A binding site made entirely of loops poses an awkward chemical problem. On human probable carboxypeptidase X1 (CPXM1), the site considered here mixes acidic, basic and hydrophobic side chains with exposed backbone. A binder has to cover the nonpolar surface while replacing the hydrogen bonds that polar groups give up when they leave water.

The target sequence is: TGCPPLGLESLRVSDSRLEASSSQSFGLGPHRGRLNIQSGLEDGDLYDGAWCAEEQDADPWFQVDAGHPTRFSGVITQGRNSVWRYDWVTSYKVQFSNDSRTWWGSRNHSSGMDAVFPANSDPETPVLNLLPEPQVARFIRLLPQTWLQGGAPCLRAEILAC

The starting binder, a nanobody of 120 residues, is: EVQLLESGGGEVQPGGSLRLSCAASGFTFSHSAISWYRQAPGKQREWVSRIKTGGRTMYAESVKGRFTISRDNAKNTLYLQMSSLRAEDTAVYYCARHEIPRGKDAFDIWGQGTLVTVKP

In silico complex, binder last:
């Protein structure tokens, strides 16, 4: 049985609960990392449909504060919605925390290493990854590992949680 | 290496036609908005036409109805079909990839240009 969306898409999770390691601009900030969010269509609109980390960010991450201990069960990602430039993350790891200071990863039992989830290959198609084991925590981070060659780590996301 | 290379320029009579090409290497055209600009001697560069990631096209008022921008994704090539050419269309024509999202006049890659001369 699946858990429902936490509420990034629906705005139940407020902007103040979304953080990131870096952003290329305010218009590509973590508040734009919500599943199905759309870019501005006018030439003067300086926002797009994604969070994008800075190119020089060696350890990019996107973080959601659920506000309470929460059972995380899955992640849905999309690439960048844009009239200017498509980008997308192609793989990521997931981390959890209760205090935003001490983090542990979702593990791949076969290898004994952190799980690496396949992500997106186009700007719009959502990709679901269920966690190998649901985790109870307050915070969840997505940590892009690879992304479109010549691009930047950009994503939109929804979290499945109970 | 990311590069843009324009071709197809030349000399033409008023009222004539030319098709410019812009070949991309090192990235996929369909993933970026690309514009044509032109620069006449002693003038500032001016925007001519744009094709956005979803395929929507835009044109400067001075060229509407005469120029058509298009893209062949299989060949990774942008085109500008120019017709009803006038002397004021004489310029070096450039293609450019937009820097994202920094506004309509922000670009991170330019081609070297191709000269179009419309005889007086």
């Amino acid at each position: 049985t699946g858990c429902p969306p936490l509420g990034l898409e629906s705005l139940r999770v407020s902007d103040s609960r979304l953080e990131a390691s870096s952003s290329q601009s305010f218009g590509l900030g973590p508040h734009r990392g919500r599943l199905n969010i759309q870019s501005g269509l006018e030439d003067g609109d300086l926002y797009d449909g994604a969070w994008c980390a800075e190119e020089q960010d060696a350890d990019p991450w996107f973080q959601v504060d659920a506000g309470h201990p929460t059972r995380f069960s899955g992640v849905i990602t999309q690439g960048r919605n844009s009239v200017w430039r498509y980008d997308w993350v192609t793989s990521y790891k997931v981390q959890f925390s209760n205090d935003s200071r001490t983090w542990w990863g979702s593990r791949n039992h076969s290898s004994g290493m952190d799980a690496v989830f396949p992500a997106n290959s186009d700007p719009e198609t959502p990709v679901l990854n269920l966690l190998p084991e649901p985790q109870v925590a307050r915070f969840i981070r997505l940590l892009p590992q690879t992304w479109l060659q010549g691009g930047a780590p950009c994503l939109r996301a929804e979290i499945l949680a109970c | 290496e990311v590069q843009l290379l324009e071709s197809g320029g030349g000399e033409v009579q008023p009222g004539g036609s030319l098709r410019l090409s812009c070949a991309a290497s090192g990235f996929t055209f369909s993933h970026s908005a690309i514009s044509w600009y032109r620069q006449a001697p002693g003038k500032q560069r001016e925007w001519v036409s744009r094709i956005k990631t979803g395929g929507r096209t835009m044109y400067a008022e001075s060229v509407k109805g005469r120029f058509t921008i298009s893209r062949d994704n299989a060949k990774n090539t942008l085109y500008l079909q120019m017709s009803s050419l006038r002397a004021e269309d004489t310029a070096v024509y450039y293609c450019a990839r937009h820097e994202i999202p920094r506004g309509k006049d922000a670009f991170d890659i330019w081609g070297q240009g191709t000269l179009v001369t419309v005889k007086p």

Residues are numbered sequentially along each chain, without an antibody numbering scheme. Every effect described rests on how a structure prediction model scores the interface, so structures and outcomes alike are computed rather than measured.

In the starting complex, the binder's three variable loops, CDR1, CDR2 and CDR3, gather around the target segment from Ser82 to Tyr86, while binder Arg50 and Lys52 form salt bridges with target Asp43. Each candidate is made from the running best, initially this starting design, and compared with it.

## Candidate 1

The substitutions Ser32 to Leu, Ala33 to Leu and Thr53 to Tyr give a candidate that scores far below the starting design. Beforehand, Ala33 in CDR1 lies against target Trp84, and Thr53 in CDR2 against the target stretch from Val83 to Tyr86. Both hydrogen-bond to the target backbone, whereas binder Ser32 only grazes the surface. The candidate cannot be placed reliably, so its contacts are unknown. Larger side chains may prevent the close approach that backbone pairing needs, although no single substitution can be blamed.

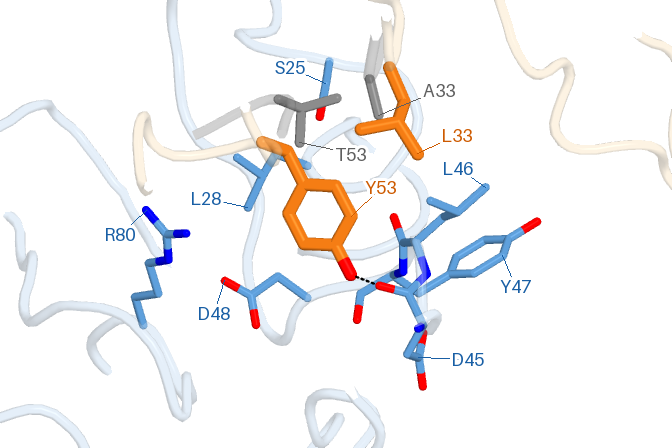
Thr53 to Tyr and Ala33 to Leu near target Leu28, Leu46 and Tyr47, with the old binder laid onto the new pose, old side chains gray, new ones orange and target residues blue. Only one of the repeated predictions is pictured each time, with dashes for its possible hydrogen bonds; the discussion ignores those that don't recur across predictions.

## Candidate 2

With Met58 to His, Arg97 to Trp and Gly103 to Val, the binder underperforms the starting design in silico. The original residues offer few contacts: Met58 in CDR2 has no steady partner, while in CDR3 Gly103 brushes target Leu46 and Arg97 sits near the like-charged target Arg85. Removing that repulsion might be expected to help, but the combination yields no dependable pose, and the contacts do not explain the loss.

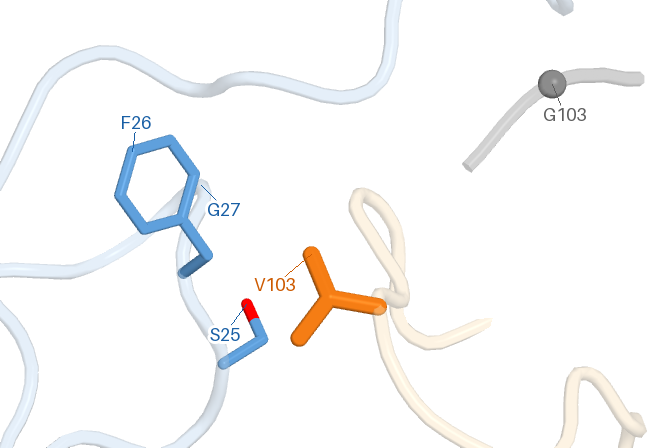
Gly103 to Val near target Ser25, Phe26 and Gly27, with the old binder superimposed on the new pose.

## Candidate 3

Ser32 to Asp, Pro101 to Gln and Lys104 to Tyr together leave predicted binding about unchanged. Binder Asp32 gains a salt bridge with target Arg85. In CDR3, Gln101 trades the proline's contact with target Leu28 for a hydrogen bond to the backbone of target Gln24, and Tyr104 extends the lysine's contact with target Asp43 to Gly44 and Trp84. Among other shifts, binder Ile100 leaves Trp84. The new polar contacts may only repay the lost packing and the cost of shedding water. The starting design remains the running best.

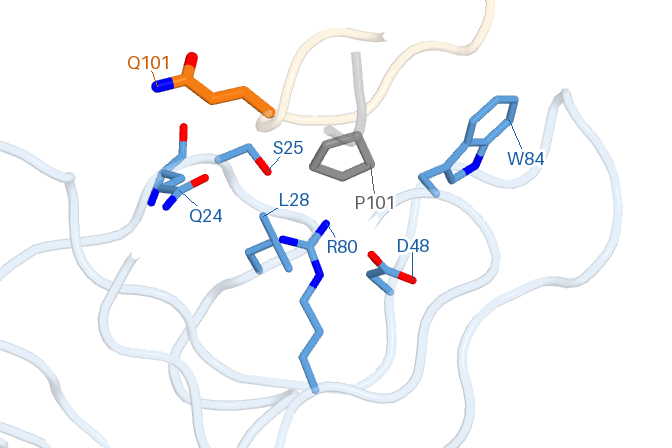
Pro101 to Gln, shown with target residues including Gln24, Ser25 and Leu28.

## Candidate 4

A candidate carrying Ser32 to Tyr, Ile100 to Tyr and Lys104 to Tyr outperforms the starting design in silico. Tyr32 rests against target Arg85, which the serine scarcely reaches. Where Ile100 touches target Arg80, Trp84 and Arg85, Tyr100 meets Leu46, Asp48 and Trp84 and hydrogen-bonds to the backbone of Asp45 and Asp48. Tyr104 keeps the contact with target Asp43 and adds Trp84, and binder Arg97 is no longer close to target Arg85.

Tyrosine plausibly suits this mixed surface because it joins a broad ring to a hydrogen-bonding hydroxyl. The gain belongs to the group, and all three substitutions are carried forward.

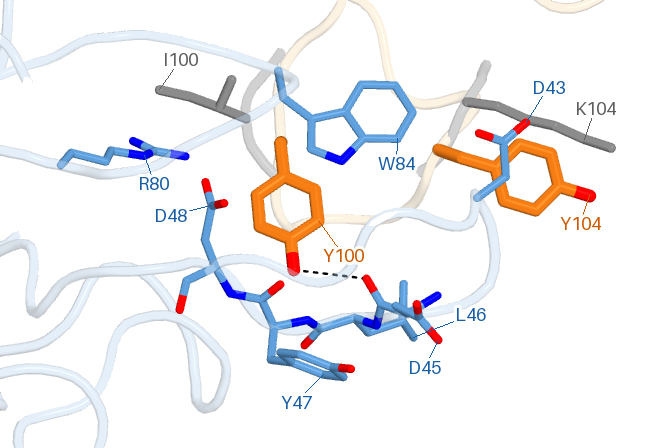
Ile100 to Tyr and Lys104 to Tyr among target Asp43, Asp45, Leu46, Asp48 and Trp84.

## Candidate 5

Combining Tyr32 to Ser, Thr53 to Asn and Tyr104 to Lys is predicted to weaken binding greatly relative to the running best. The rings that meet target Arg85, Asp43 and Trp84 are removed, along with the threonine that hydrogen-bonds to the backbone of target Ser82 and Val83. No trustworthy pose results. Asparagine is polar but shaped differently from threonine and may fit poorly here, though its effect cannot be separated from the loss of the tyrosines.

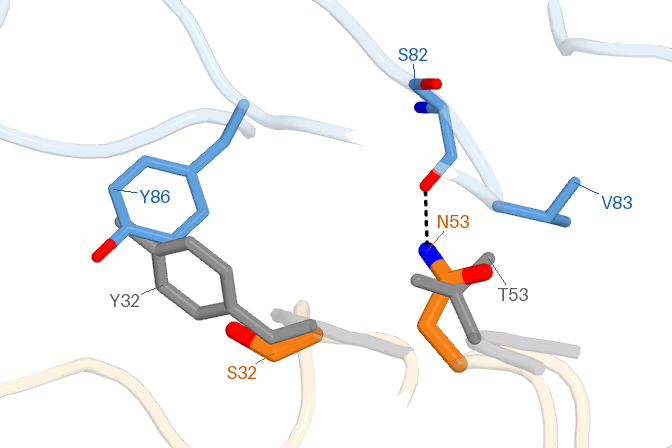
Thr53 to Asn and Tyr32 to Ser near target Ser82, Val83 and Tyr86, with the old binder overlaid on the new pose.

## Candidate 6

Tyr32 to Ser and Tyr104 to Lys now accompany Ala33 to Thr, and the candidate scores far below the running best. Besides giving up the same tyrosine contacts, it puts a branched side chain where alanine sits against target Trp84 and pairs with its backbone. Crowding is a reasonable inference, but the new placement is uncertain and the other substitutions may share the cost.

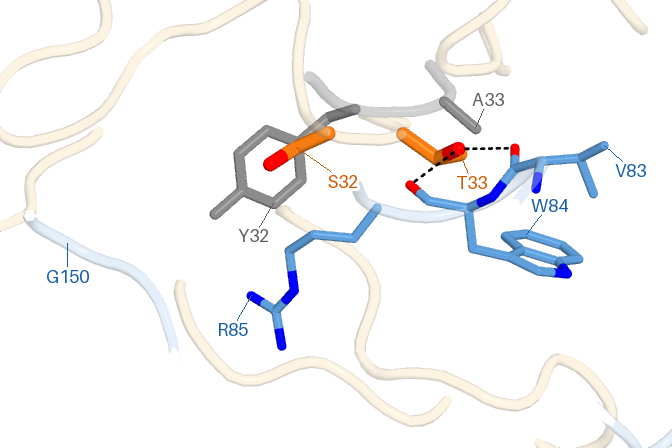
Ala33 to Thr and Tyr32 to Ser with target Val83, Trp84, Arg85 and Gly150.

## Candidate 7

The pair Tyr32 to Ser and Arg50 to His underperforms the running best in silico by a wide margin. In the running best, Tyr32 touches target Arg85, while Arg50 in CDR2 forms a salt bridge with target Asp43 and lies against Trp84. Histidine is shorter and mostly neutral, so it probably cannot maintain that charge pairing. With two substitutions and no reliable pose, this reading is tentative.

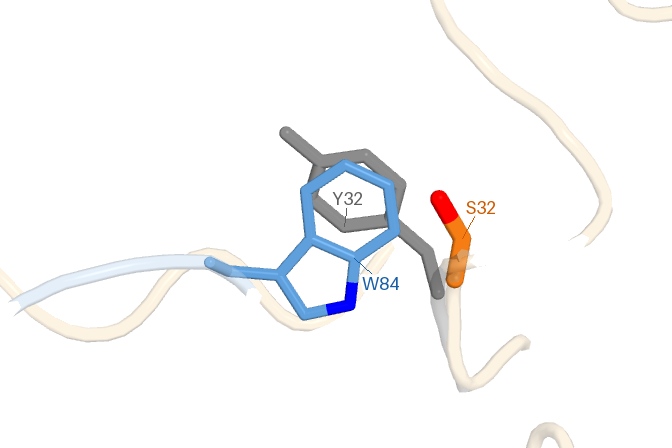
Tyr32 to Ser and target Trp84, with the old binder laid onto the new pose.

## Candidate 8

Tyr32 to Ser with Ala33 to Val is predicted to weaken binding sharply. These neighbouring CDR1 positions otherwise contact target Arg85 and Trp84, and the altered binder finds no convincing placement. Leucine, threonine and valine at position 33 all accompany large losses, which suggests little room beside Trp84, although none is tested alone. Candidate 4 remains the running best.

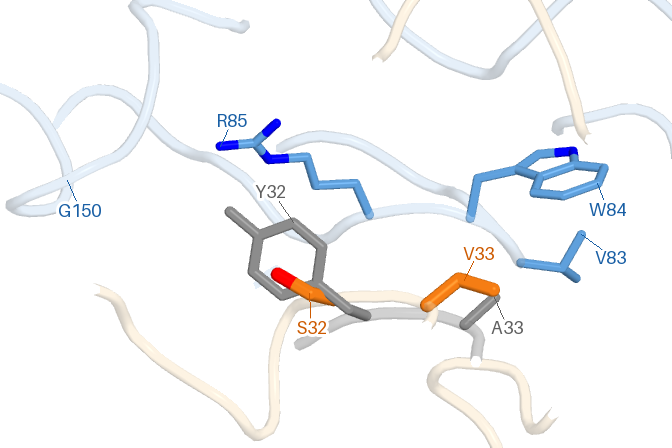
Ala33 to Val and Tyr32 to Ser with target Val83, Trp84, Arg85 and Gly150.

## Candidate 9

The single substitution Lys52 to Tyr scores above the running best. In CDR2, the lysine forms a salt bridge with target Asp43 and a hydrogen bond to the backbone of target Leu41. Tyrosine replaces these with a hydrogen bond to Asp43 and stays against target Val83 and Trp84. A flat, less flexible group may cover that hydrophobic patch better, while binder Arg50 still supplies a countercharge for the aspartate. Tyr52 is carried forward.

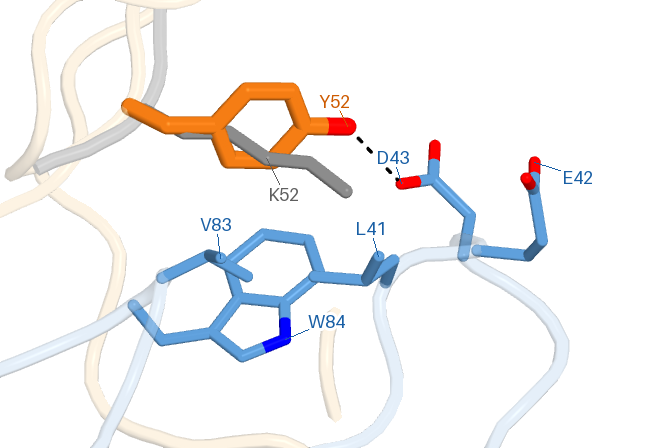
Lys52 to Tyr beside target Leu41, Asp43, Val83 and Trp84.

## Candidate 10

Met58 to Gln scores about level with the running best. Methionine only skims target Asp43, and glutamine does the same, so a neutral amide appears to add little here. Contacts gained in CDR3, including one between binder Tyr100 and target Leu46, bring no evident benefit, and the substitution is not kept.

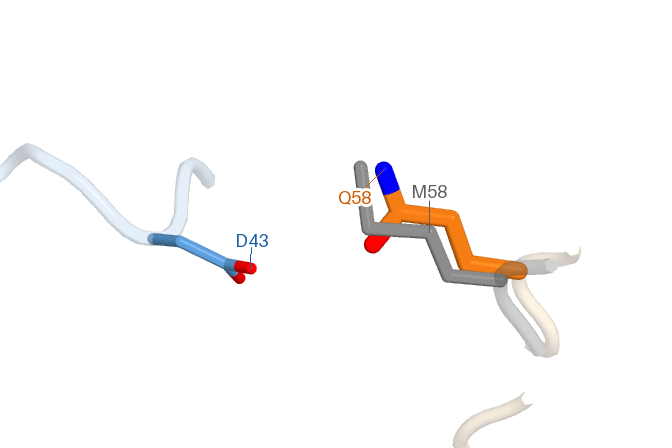
Met58 to Gln, shown with target Asp43.

## Candidate 11

Changing Tyr52 to Arg makes little difference to predicted binding. Arginine exchanges the tyrosine's hydrogen bond to target Asp43 for a salt bridge and keeps contact with target Val83, though not Trp84. It also bonds to the backbone of target Leu41, as binder Arg56 loses that interaction. These contacts resemble those of the lower-scoring lysine, so they do not fully explain the result. The planar group common to arginine and tyrosine may matter more than charge. Tyr52 stays.

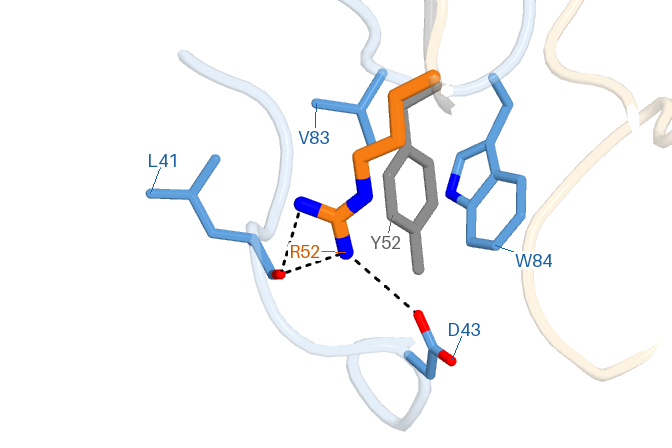
Tyr52 to Arg beside target Leu41, Asp43, Val83 and Trp84.

## Candidate 12

With Arg50 to Leu alone, the candidate scores far below the running best. Leucine still touches target Trp84 but cannot form the salt bridge with target Asp43. Nearby, binder Tyr52 loses its hydrogen bond to Asp43 and binder Arg56 its bond to target Leu41, while binder Thr53 leaves Trp84 and gains a bond to target Tyr86. The arginine therefore seems both to pair with the acid and to position the rest of CDR2, consistent with candidate 7. Arg50 is retained.

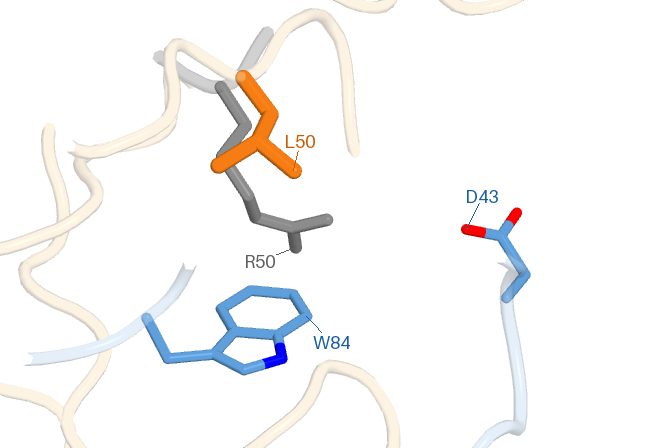
Arg50 to Leu with target Asp43 and Trp84.

## Candidate 13

Met58 to Lys is predicted to strengthen binding over the running best. A marginal contact with target Asp43 becomes a salt bridge. Since neutral glutamine makes no appreciable difference at this position, the likely advantage is a positive charge on a side chain long enough to reach the carboxylate. This candidate becomes the running best.

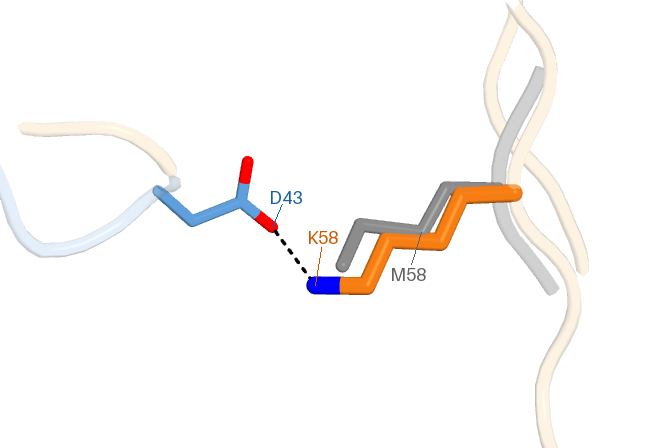
Met58 to Lys, shown with target Asp43.

## Candidate 14

His31 to Ser performs on a par with the running best in silico. Serine preserves this CDR1 position's backbone hydrogen bond and packing with target Tyr86, but loses the histidine's contacts with target Trp88 and Leu148. Those contacts may contribute little, or shifts in CDR3 may compensate, such as a new hydrogen bond from binder Arg102 to the backbone of target Gln24. His31 is kept.

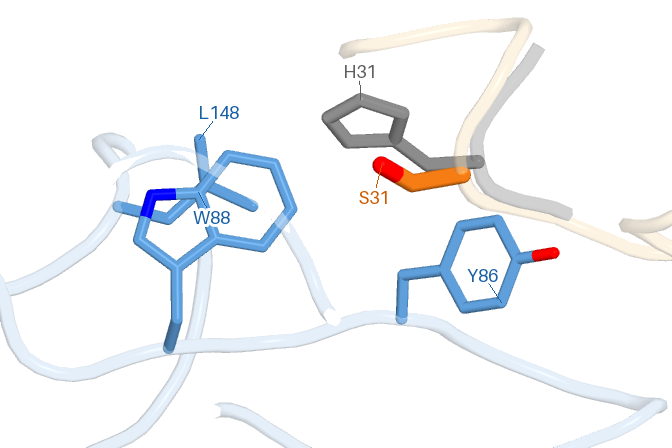
His31 to Ser near target Tyr86, Trp88 and Leu148.

## The resulting design and its site

Candidate 13 is the best overall. It carries Ser32 to Tyr, Lys52 to Tyr, Met58 to Lys, Ile100 to Tyr and Lys104 to Tyr, and scores far above the starting design, with an interface predicted at moderate confidence.

Its sequence is: EVQLLESGGGEVQPGGSLRLSCAASGFTFSHYAISWYRQAPGKQREWVSRIYTGGRTKYAESVKGRFTISRDNAKNTLYLQMSSLRAEDTAVYYCARHEYPRGYDAFDIWGQGTLVTVKP

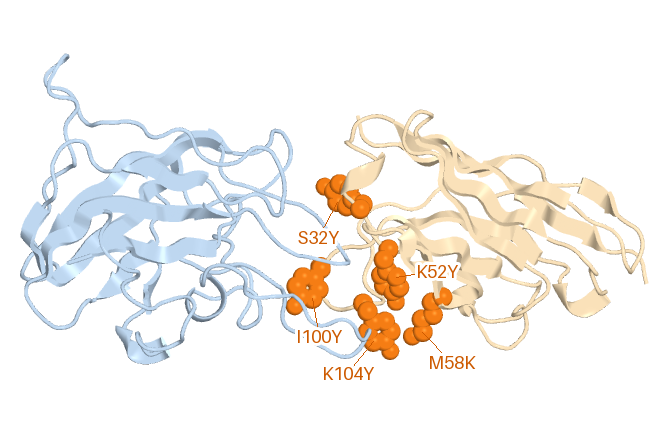
The whole final complex, with the target pale blue, the binder pale orange and side chains that differ from the start as orange spheres.

The predictions favor a binder that surrounds target Trp84 and offers positive charge to target Asp43. Binder Arg50 does both, and Lys58 adds further charge pairing. Between them in sequence, position 52 is served about equally by tyrosine or arginine. Tyrosines at binder positions 32, 100 and 104 are favored as a set, covering target Arg85, Trp84 and the acidic loop, whereas position 31 tolerates serine in place of histidine.

Where the backbones pair, the predictions favor keeping the compact binder residues Ala33 and Thr53, although that evidence comes from combined substitutions. They argue against adding bulk at those positions and, more directly, against replacing Arg50 with a side chain that cannot form a salt bridge with target Asp43.